The target was a four helix bundle protein from Alphaproteobacteria.

Target sequence: MEKEGSYIKRAKDLEVYRRAYAVSLELHRATLVFPKIEQYALADQMRRSSKAICANLAEGFAKQTHSRPEFARFISMAMGSCSEVETWISYAFDLGYITQAQRDEWLHAYVHIYGMLVNLRERLK

Starting nanobody, numbered sequentially along its chain: QLQLVESGGGLVQAGGSMRLSCAASRNIRDFEMGWHRQAPGKQRELVAKIFIVATDYADSVKGRFTISRDNTKNTVYLQMNSLKVEDTAVYYCAAYRIVSGQTYWGQGTQVTVSS

Co-folded model of the target and the binder:
């Protein structure tokens, strides 16, 4: 179960979690200034999908002690949320709600997070 | 772009206290802020860091140093108590943007602890 040395005890100690959490906070704050109609549409979708990454990691991490395949399934759900939020970021830019710098930085971050999730899932096979 | 300016360094007797400040040129809410130090002939090392409310300290300073931030003033502080001669170093303020991986550094402030 546990290995000696430096090991991860909580989902929030995972680097992928840490990165996903940081970018989700930035998206949350940026979406607060979207047009009012979007607060129940695109902004809501962005906040939900970005936060789902960390939520799925936390739930899957809690289950890893008895089922590595179940943890891998939650990682797959987190990967889906990454792709979803990337889609919403593209819409936000094309609709003029975020700057090109914001789009570029956030898309790069989610591509990196996605790759980290792929690697984490591979280690569970 | 982010600029950081440290202040508050100087000479202090062992056992004394000193407060370092780091003024940022813009809002620091989304940064992991930290203090590093470099003693002569040694590598720069992390002293303390803060992200949102979460703090972390080097073992050598736990219980003696406190990092804090005031986002309304775009300022980070390092309160250093019970100073030891081995705390003598140039202290650098750092801002790490987790989303991009970019780090910004101040120019440093000298802290000298005399016995």
């Amino acid at each position: 179960m546990e290995k000696e040395g430096s090991y991860i005890k909580r989902a929030k100690d995972l680097e992928v979690y840490r990165r996903a959490y940081a970018v989700s906070l930035e998206l949350h704050r940026a979406t607060l200034v979207f047009p009012k109609i979007e607060q129940y549409a695109l902004a809501d979708q962005m906040r939900r999908s970005s936060k789902a990454i960390c939520a799925n990691l936390a739930e899957g991490f809690a289950k890893q002690t008895h089922s590595r395949p179940e943890f891998a399934r939650f990682i797959s759900m987190a990967m889906g949320s990454c792709s979803e939020v990337e889609t919403w970021i593209s819409y936000a830019f094309d609709l003029g709600y975020i700057t090109q710098a914001q789009r570029d930085e956030w898309l790069h971050a989610y591509v990196h997070i996605y790759g980290m999730l792929v690697n984490l899932r591979e280690r569970l096979k | 772009q982010l600029q950081l300016v440290e202040s508050g360094g100087g000479l202090v007797q062992a056992g004394g206290s000193m407060r370092l400040s780091c003024a940022a040129s813009r809002n620091i809410r989304d940064f992991e802020m930290g203090w590093h130090r470099q003693a002569p002939g040694k590598q720069r090392e992390l002293v303390a860091k803060i992200f949102i409310v979460a703090t972390d300290y080097a073992d050598s300073v736990k219980g003696r140093f406190t990092i804090s931030r005031d986002n309304t003033k775009n300022t980070v502080y390092l309160q250093m108590n019970s100073l030891k001669v081995e705390d003598t170093a140039v202290y650098y303020c750092a801002a790490y943007r987790i989303v991009s991986g970019q780090t910004y550094w101040g120019q440093g402030t000298q802290v000298t602890v005399s016995s």

All statements about binding here rest on computed assessments of predicted structures, with nothing measured.

## Step 1: Ile98 in CDR3

Mutating the nanobody's isoleucine 98 to aspartate weakened predicted binding. Ile98 had rested against target Arg19 and Ala22, whereas the variant could not be placed reliably, perhaps because a carboxylate is costly to bury against alanine. The starting design remained the template, the best design so far and the basis for the next mutation.

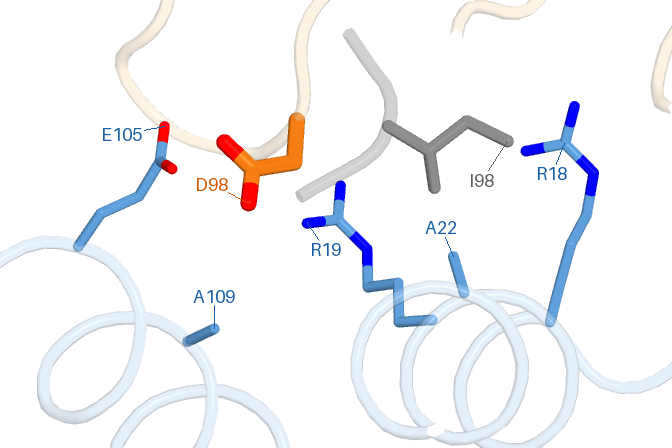
Isoleucine 98 (gray) to aspartate (orange), overlaid on the template's pose, with target Arg18, Arg19 and Ala22 in blue. Here and below, any dashes link polar atoms that lie close in one sampled model; a bond that most other predictions lack is treated as absent in the text.

## Step 2: Asp30 in CDR1

Changing aspartate 30 to valine gave stronger predicted binding. Asp30 had formed a salt bridge with target Arg29 but also lay near the like-charged Glu26. Valine packed against target Leu25 and Glu26, so relief of repulsion and added nonpolar contact probably outweighed the lost bridge. Elsewhere, binder Phe51 gained contact with target Arg18, and binder Arg29 stopped leaning on target Arg29. Val30 entered the template.

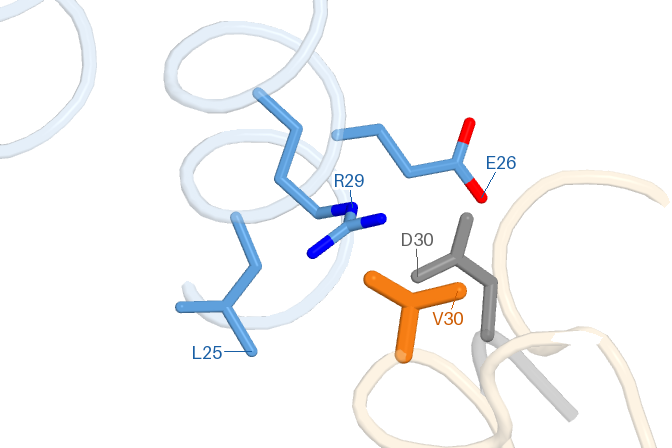
Aspartate 30 to valine, beside target Leu25, Glu26 and Arg29.

## Step 3: Glu32 in CDR1

With the mutation of glutamate 32 to tryptophan, predicted binding became much weaker. Glu32 had paired with target Arg18, and the variant had no dependable placement. The bulky, neutral indole could not replace that salt bridge and may also have crowded the site.

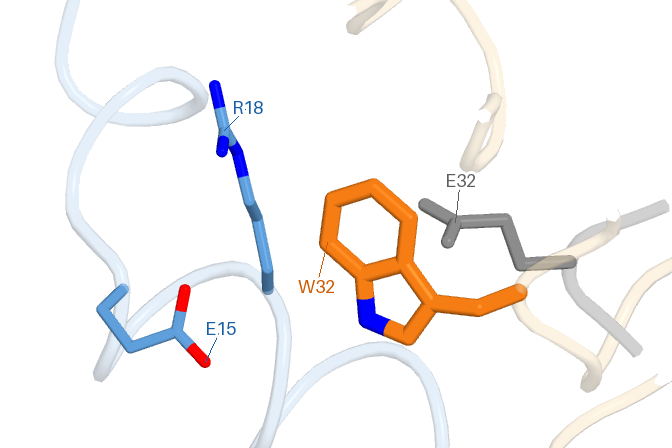
Glutamate 32 to tryptophan, near target Glu15 and Arg18.

## Step 4: Tyr96 in CDR3

Tyrosine 96 to threonine greatly weakened predicted binding. Tyr96 had only grazed target Arg18, yet without it the nanobody's position became uncertain. So slight a contact did not explain the loss.

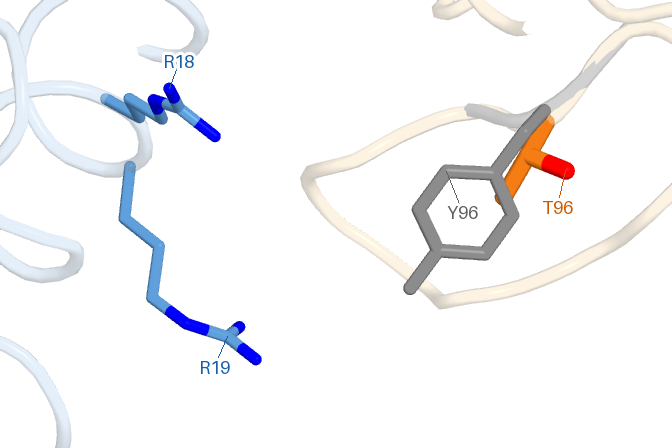
Tyrosine 96 to threonine, with target Arg18 and Arg19.

## Step 5: Arg29 in CDR1

Changing the binder's arginine 29 to lysine led to weaker predicted binding. Both side chains were positive and merely brushed target Leu25, so the contacts offered no clear reason for the difference.

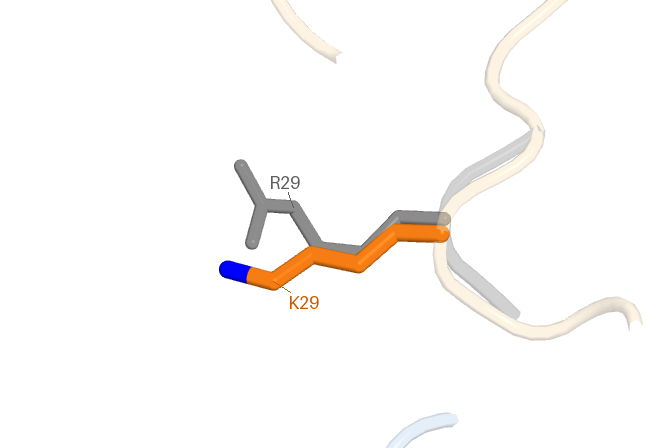
Binder arginine 29 to lysine, with no target residue near enough to be drawn.

## Step 6: Phe51 in CDR2

The mutation of phenylalanine 51 to proline left predicted binding far weaker. The ring had lain against target Arg18, Tyr21 and Ala22, and no convincing complex emerged without it. Proline offered much less packing surface and may also have distorted the loop's backbone.

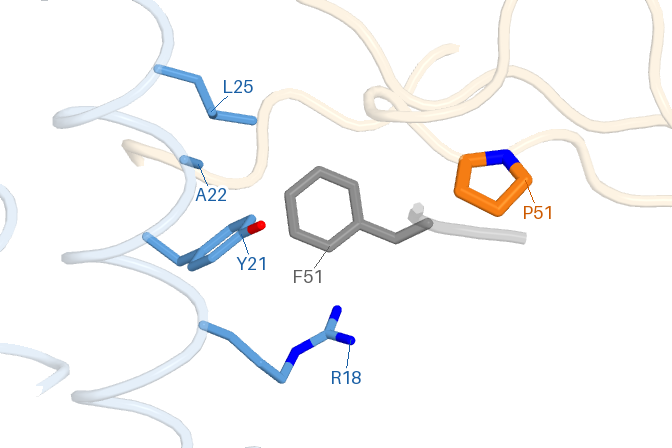
Phenylalanine 51 to proline, facing target Arg18, Tyr21, Ala22 and Leu25.

## Step 7: Ile98 in CDR3

Shortening isoleucine 98 to valine made predicted binding much weaker. Ile98 had covered target Arg18, Arg19 and Ala22, while the valine variant lacked a well-defined binding mode. Only one methylene group was removed, which suggested that the position needed reach as well as hydrophobic character.

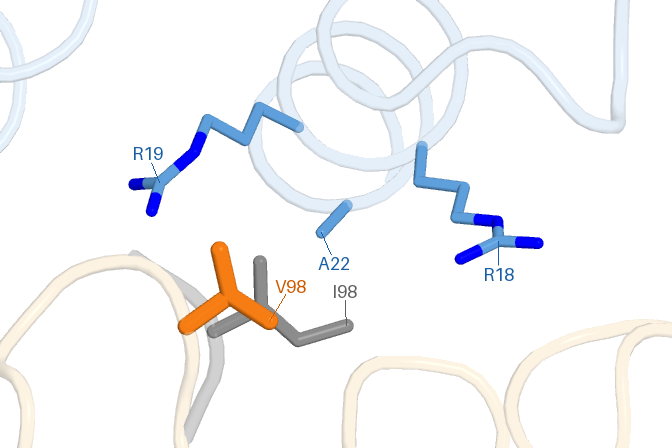
Isoleucine 98 to valine, beside target Arg18, Arg19 and Ala22.

## Step 8: Val99 in CDR3

Enlarging valine 99 to leucine weakened predicted binding sharply. Val99 had nestled against target Ala22, Val23 and Glu26, but the variant could not be seated with any certainty. The space probably suited a compact, beta-branched residue and left little room for a longer one.

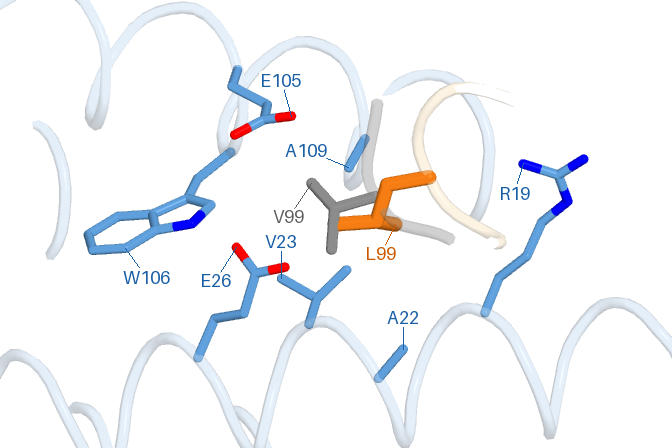
Valine 99 to leucine, among target Ala22, Val23, Glu26, Glu105 and Trp106.

## Step 9: Arg97 in CDR3

Arginine 97 to tyrosine produced far weaker predicted binding. Arg97 had made salt bridges with target Glu26 and Glu105, linking helical segments distant in sequence. The variant's placement was unresolved, plausibly because a neutral ring could not complement this acidic pair.

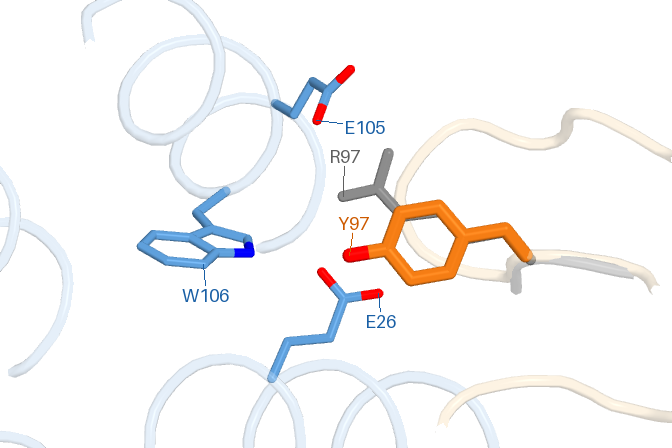
Arginine 97 to tyrosine, overlaid on the template's pose, with target Glu26, Glu105 and Trp106.

## Step 10: Arg97 in CDR3

After the mutation of arginine 97 to lysine, predicted binding was much weaker. The positive charge survived, but no trustworthy arrangement replaced the bridges to target Glu26 and Glu105. Arginine's longer reach and broad guanidinium group were probably needed to engage both carboxylates.

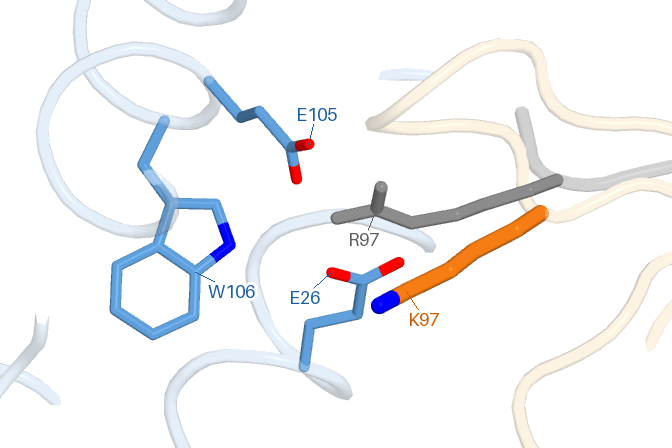
Arginine 97 to lysine, near target Glu26, Glu105 and Trp106.

## Step 11: Phe51 in CDR2

Changing phenylalanine 51 to isoleucine greatly weakened predicted binding. Packing against target Arg18, Tyr21 and Ala22 gave way to an ill-defined complex. Together with the proline result, this suggested that the surface called for a broad, flat ring that smaller aliphatic residues could not imitate.

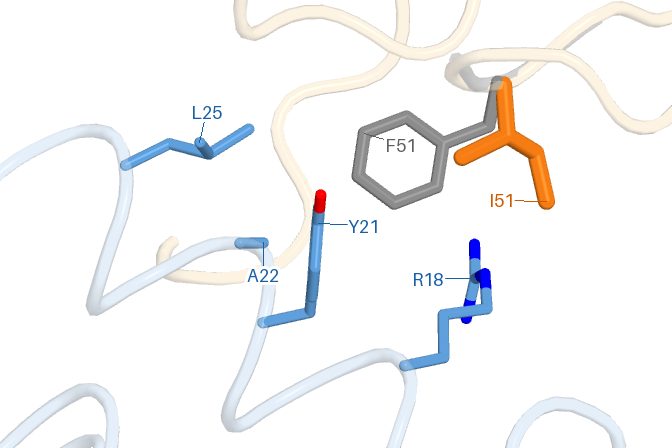
Phenylalanine 51 to isoleucine, overlaid on the template's pose, with target Arg18, Tyr21 and Ala22.

## Step 12: Tyr96 in CDR3

Mutating tyrosine 96 to glutamine gave far weaker predicted binding. As with threonine, the nanobody's orientation became doubtful, although tyrosine had hardly touched target Arg18. The ring may have supported the shape of CDR3, a role that target contacts would not reveal.

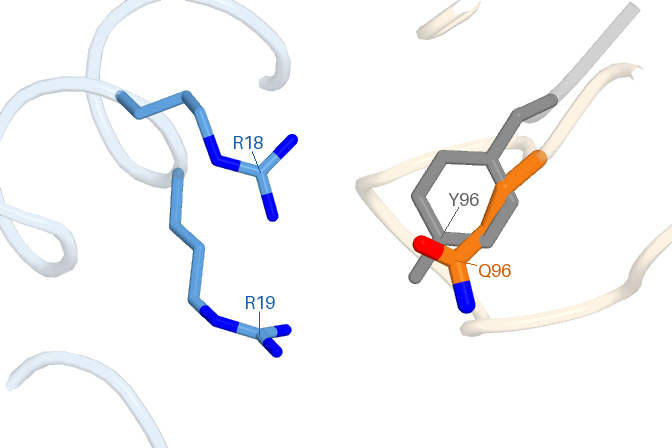
Tyrosine 96 to glutamine, with target Arg18 and Arg19.

## Step 13: Arg29 in CDR1

Switching the binder's arginine 29 to aspartate strengthened predicted binding. The old side chain had only skimmed target Leu25, while the new one formed a salt bridge with target Arg29. Charge complementarity was the likely cause, since neither arginine nor lysine could have made this pair. Asp29 joined Val30 in the template.

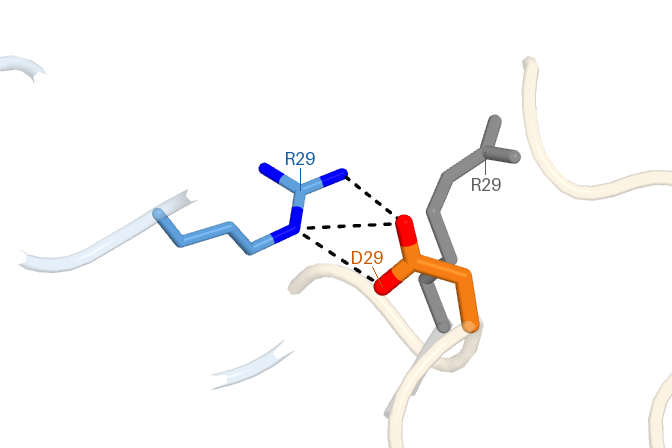
Binder arginine 29 to aspartate, beside target Arg29.

## Step 14: Val53 in CDR2

With the mutation of valine 53 to glycine, predicted binding grew stronger. Valine had made no consistent target contact, and glycine only brushed target Lys12, but the neighboring binder Ile52 gained packing against target Tyr17. Glycine's backbone freedom may have let the loop settle more closely. Gly53 was carried forward.

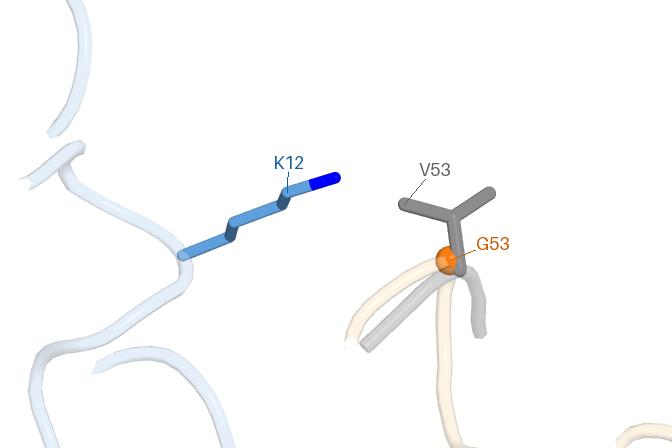
Valine 53 to glycine, near target Lys12.

## Step 15: Ile98 in CDR3

Isoleucine 98 to tyrosine left predicted binding about the same. Tyrosine kept the packing against target Arg18, Arg19 and Ala22 and added a backbone hydrogen bond to Arg19, while binder Asn27 gained a hydrogen bond to target Arg29. However, binder Glu32 lost its bridge to target Arg18, and binder Val99 its contact with target Ala22. Gains and losses apparently cancelled, and the template retained Ile98.

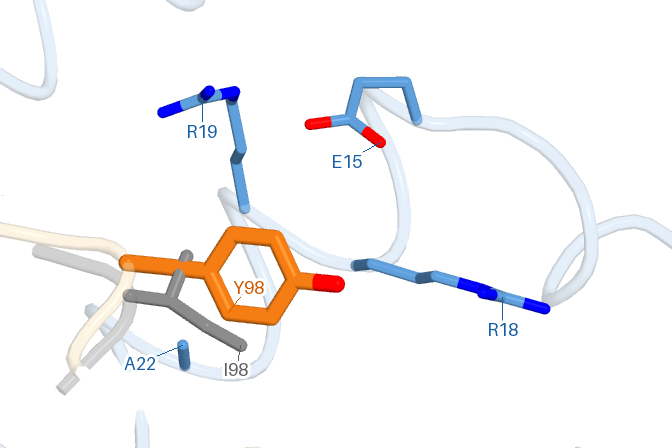
Isoleucine 98 to tyrosine, with target Glu15, Arg18, Arg19 and Ala22.

## Step 16: Val99 in CDR3

Changing valine 99 to aspartate made predicted binding far weaker. Valine had fitted among target Ala22, Val23, Glu26 and Glu105, and the variant could not be positioned reliably. A carboxylate there would probably have been both poorly solvated and repelled by the glutamates.

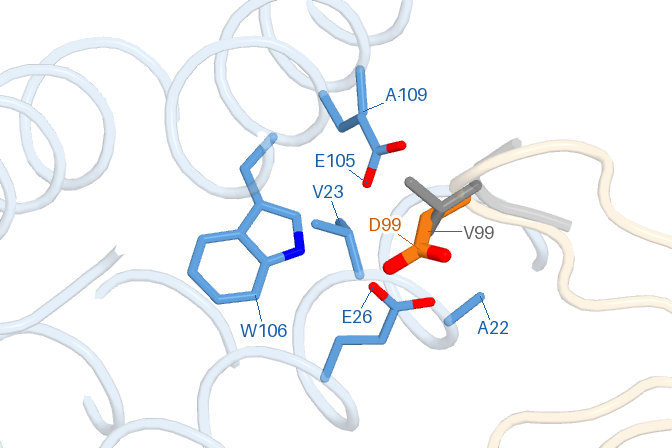
Valine 99 to aspartate, overlaid on the template's pose, with target Ala22, Val23, Glu26 and Glu105.

## Step 17: Asn27 in CDR1

The mutation of asparagine 27 to glutamate left predicted binding essentially unchanged. Both residues lay against target Arg29, and the added charge yielded no salt bridge, perhaps because binder Asp29 already provided one. The template kept Asn27.

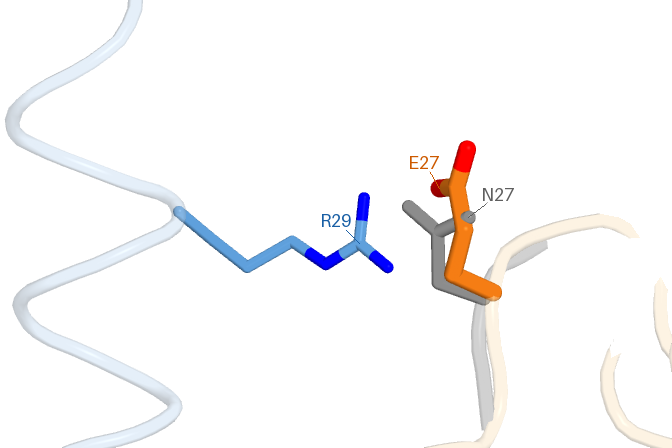
Asparagine 27 to glutamate, beside target Arg29.

## Step 18: Ile98 in CDR3

Isoleucine 98 to aspartate, now made in the updated template, gave much weaker predicted binding. Packing against target Arg18, Arg19 and Ala22 was replaced by an uncertain placement, as in step 1. The nearby arginines apparently served this position as packing surfaces more than as charge partners.

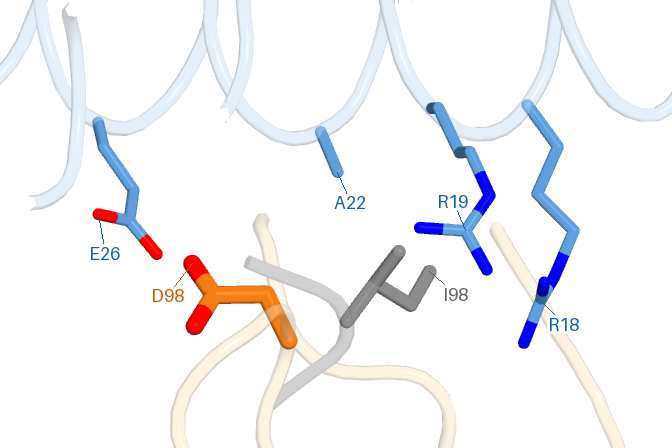
Isoleucine 98 to aspartate, overlaid on the template's pose, with target Arg18, Arg19, Ala22 and Glu26.

## Step 19: Val30 in CDR1

Mutating valine 30 to phenylalanine greatly weakened predicted binding. Both side chains packed against target Leu25 and Glu26, so the contact partners did not account for the drop. The larger ring may have fitted poorly against the helix. Val30 was retained.

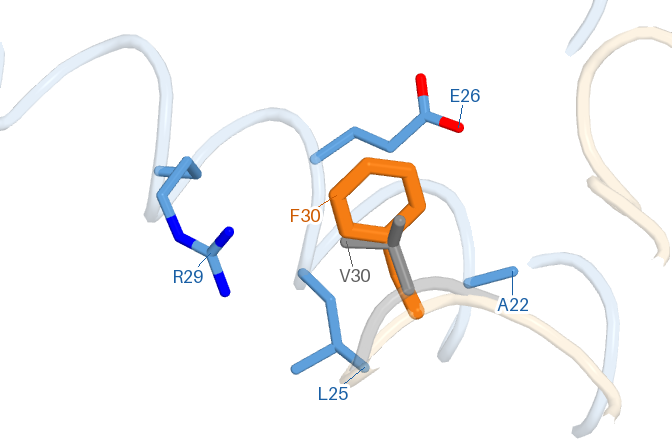
Valine 30 to phenylalanine, with target Ala22, Leu25, Glu26 and Arg29.

## The resulting design

The best design combined arginine 29 to aspartate, aspartate 30 to valine and valine 53 to glycine. Its predicted binding was far stronger than that of the starting nanobody, and its interface was modelled with moderate confidence.

Its sequence: QLQLVESGGGLVQAGGSMRLSCAASRNIDVFEMGWHRQAPGKQRELVAKIFIGATDYADSVKGRFTISRDNTKNTVYLQMNSLKVEDTAVYYCAAYRIVSGQTYWGQGTQVTVSS

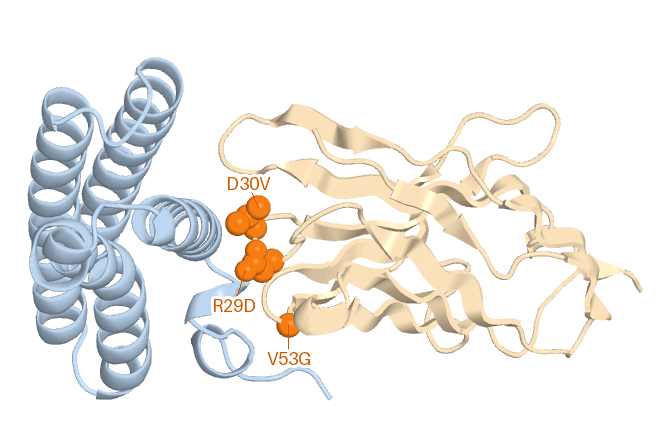
The whole complex, with the target in pale blue, the nanobody in pale orange and side chains differing from the start as orange spheres.

## What the target favored

The predictions favored a closely fitted nonpolar center around target Ala22, supplied by binder Phe51, Ile98 and Val99. Position 51 did best with an aromatic ring, position 98 with isoleucine or tyrosine, and position 99 with compact valine. Binder Val30 extended the packing to target Leu25 and Glu26, and binder Ile52 to target Tyr17 and Tyr21.

Around this center, the models favored matched charges: binder Glu32 with target Arg18, binder Asp29 with target Arg29, and binder Arg97 with target Glu26 and Glu105. Tyrosine at binder position 96 and glycine at 53 were preferred despite little direct contact, while position 27 accepted asparagine or glutamate.

On the binder, the predictions argued against acidic residues at 30, 98 and 99, a positive charge at 29, and bulky rings at 30 and 32. Even conservative exchanges at 97, 98 and 99 greatly weakened predicted binding, suggesting that side chains there had to suit the target in shape as well as in charge or polarity.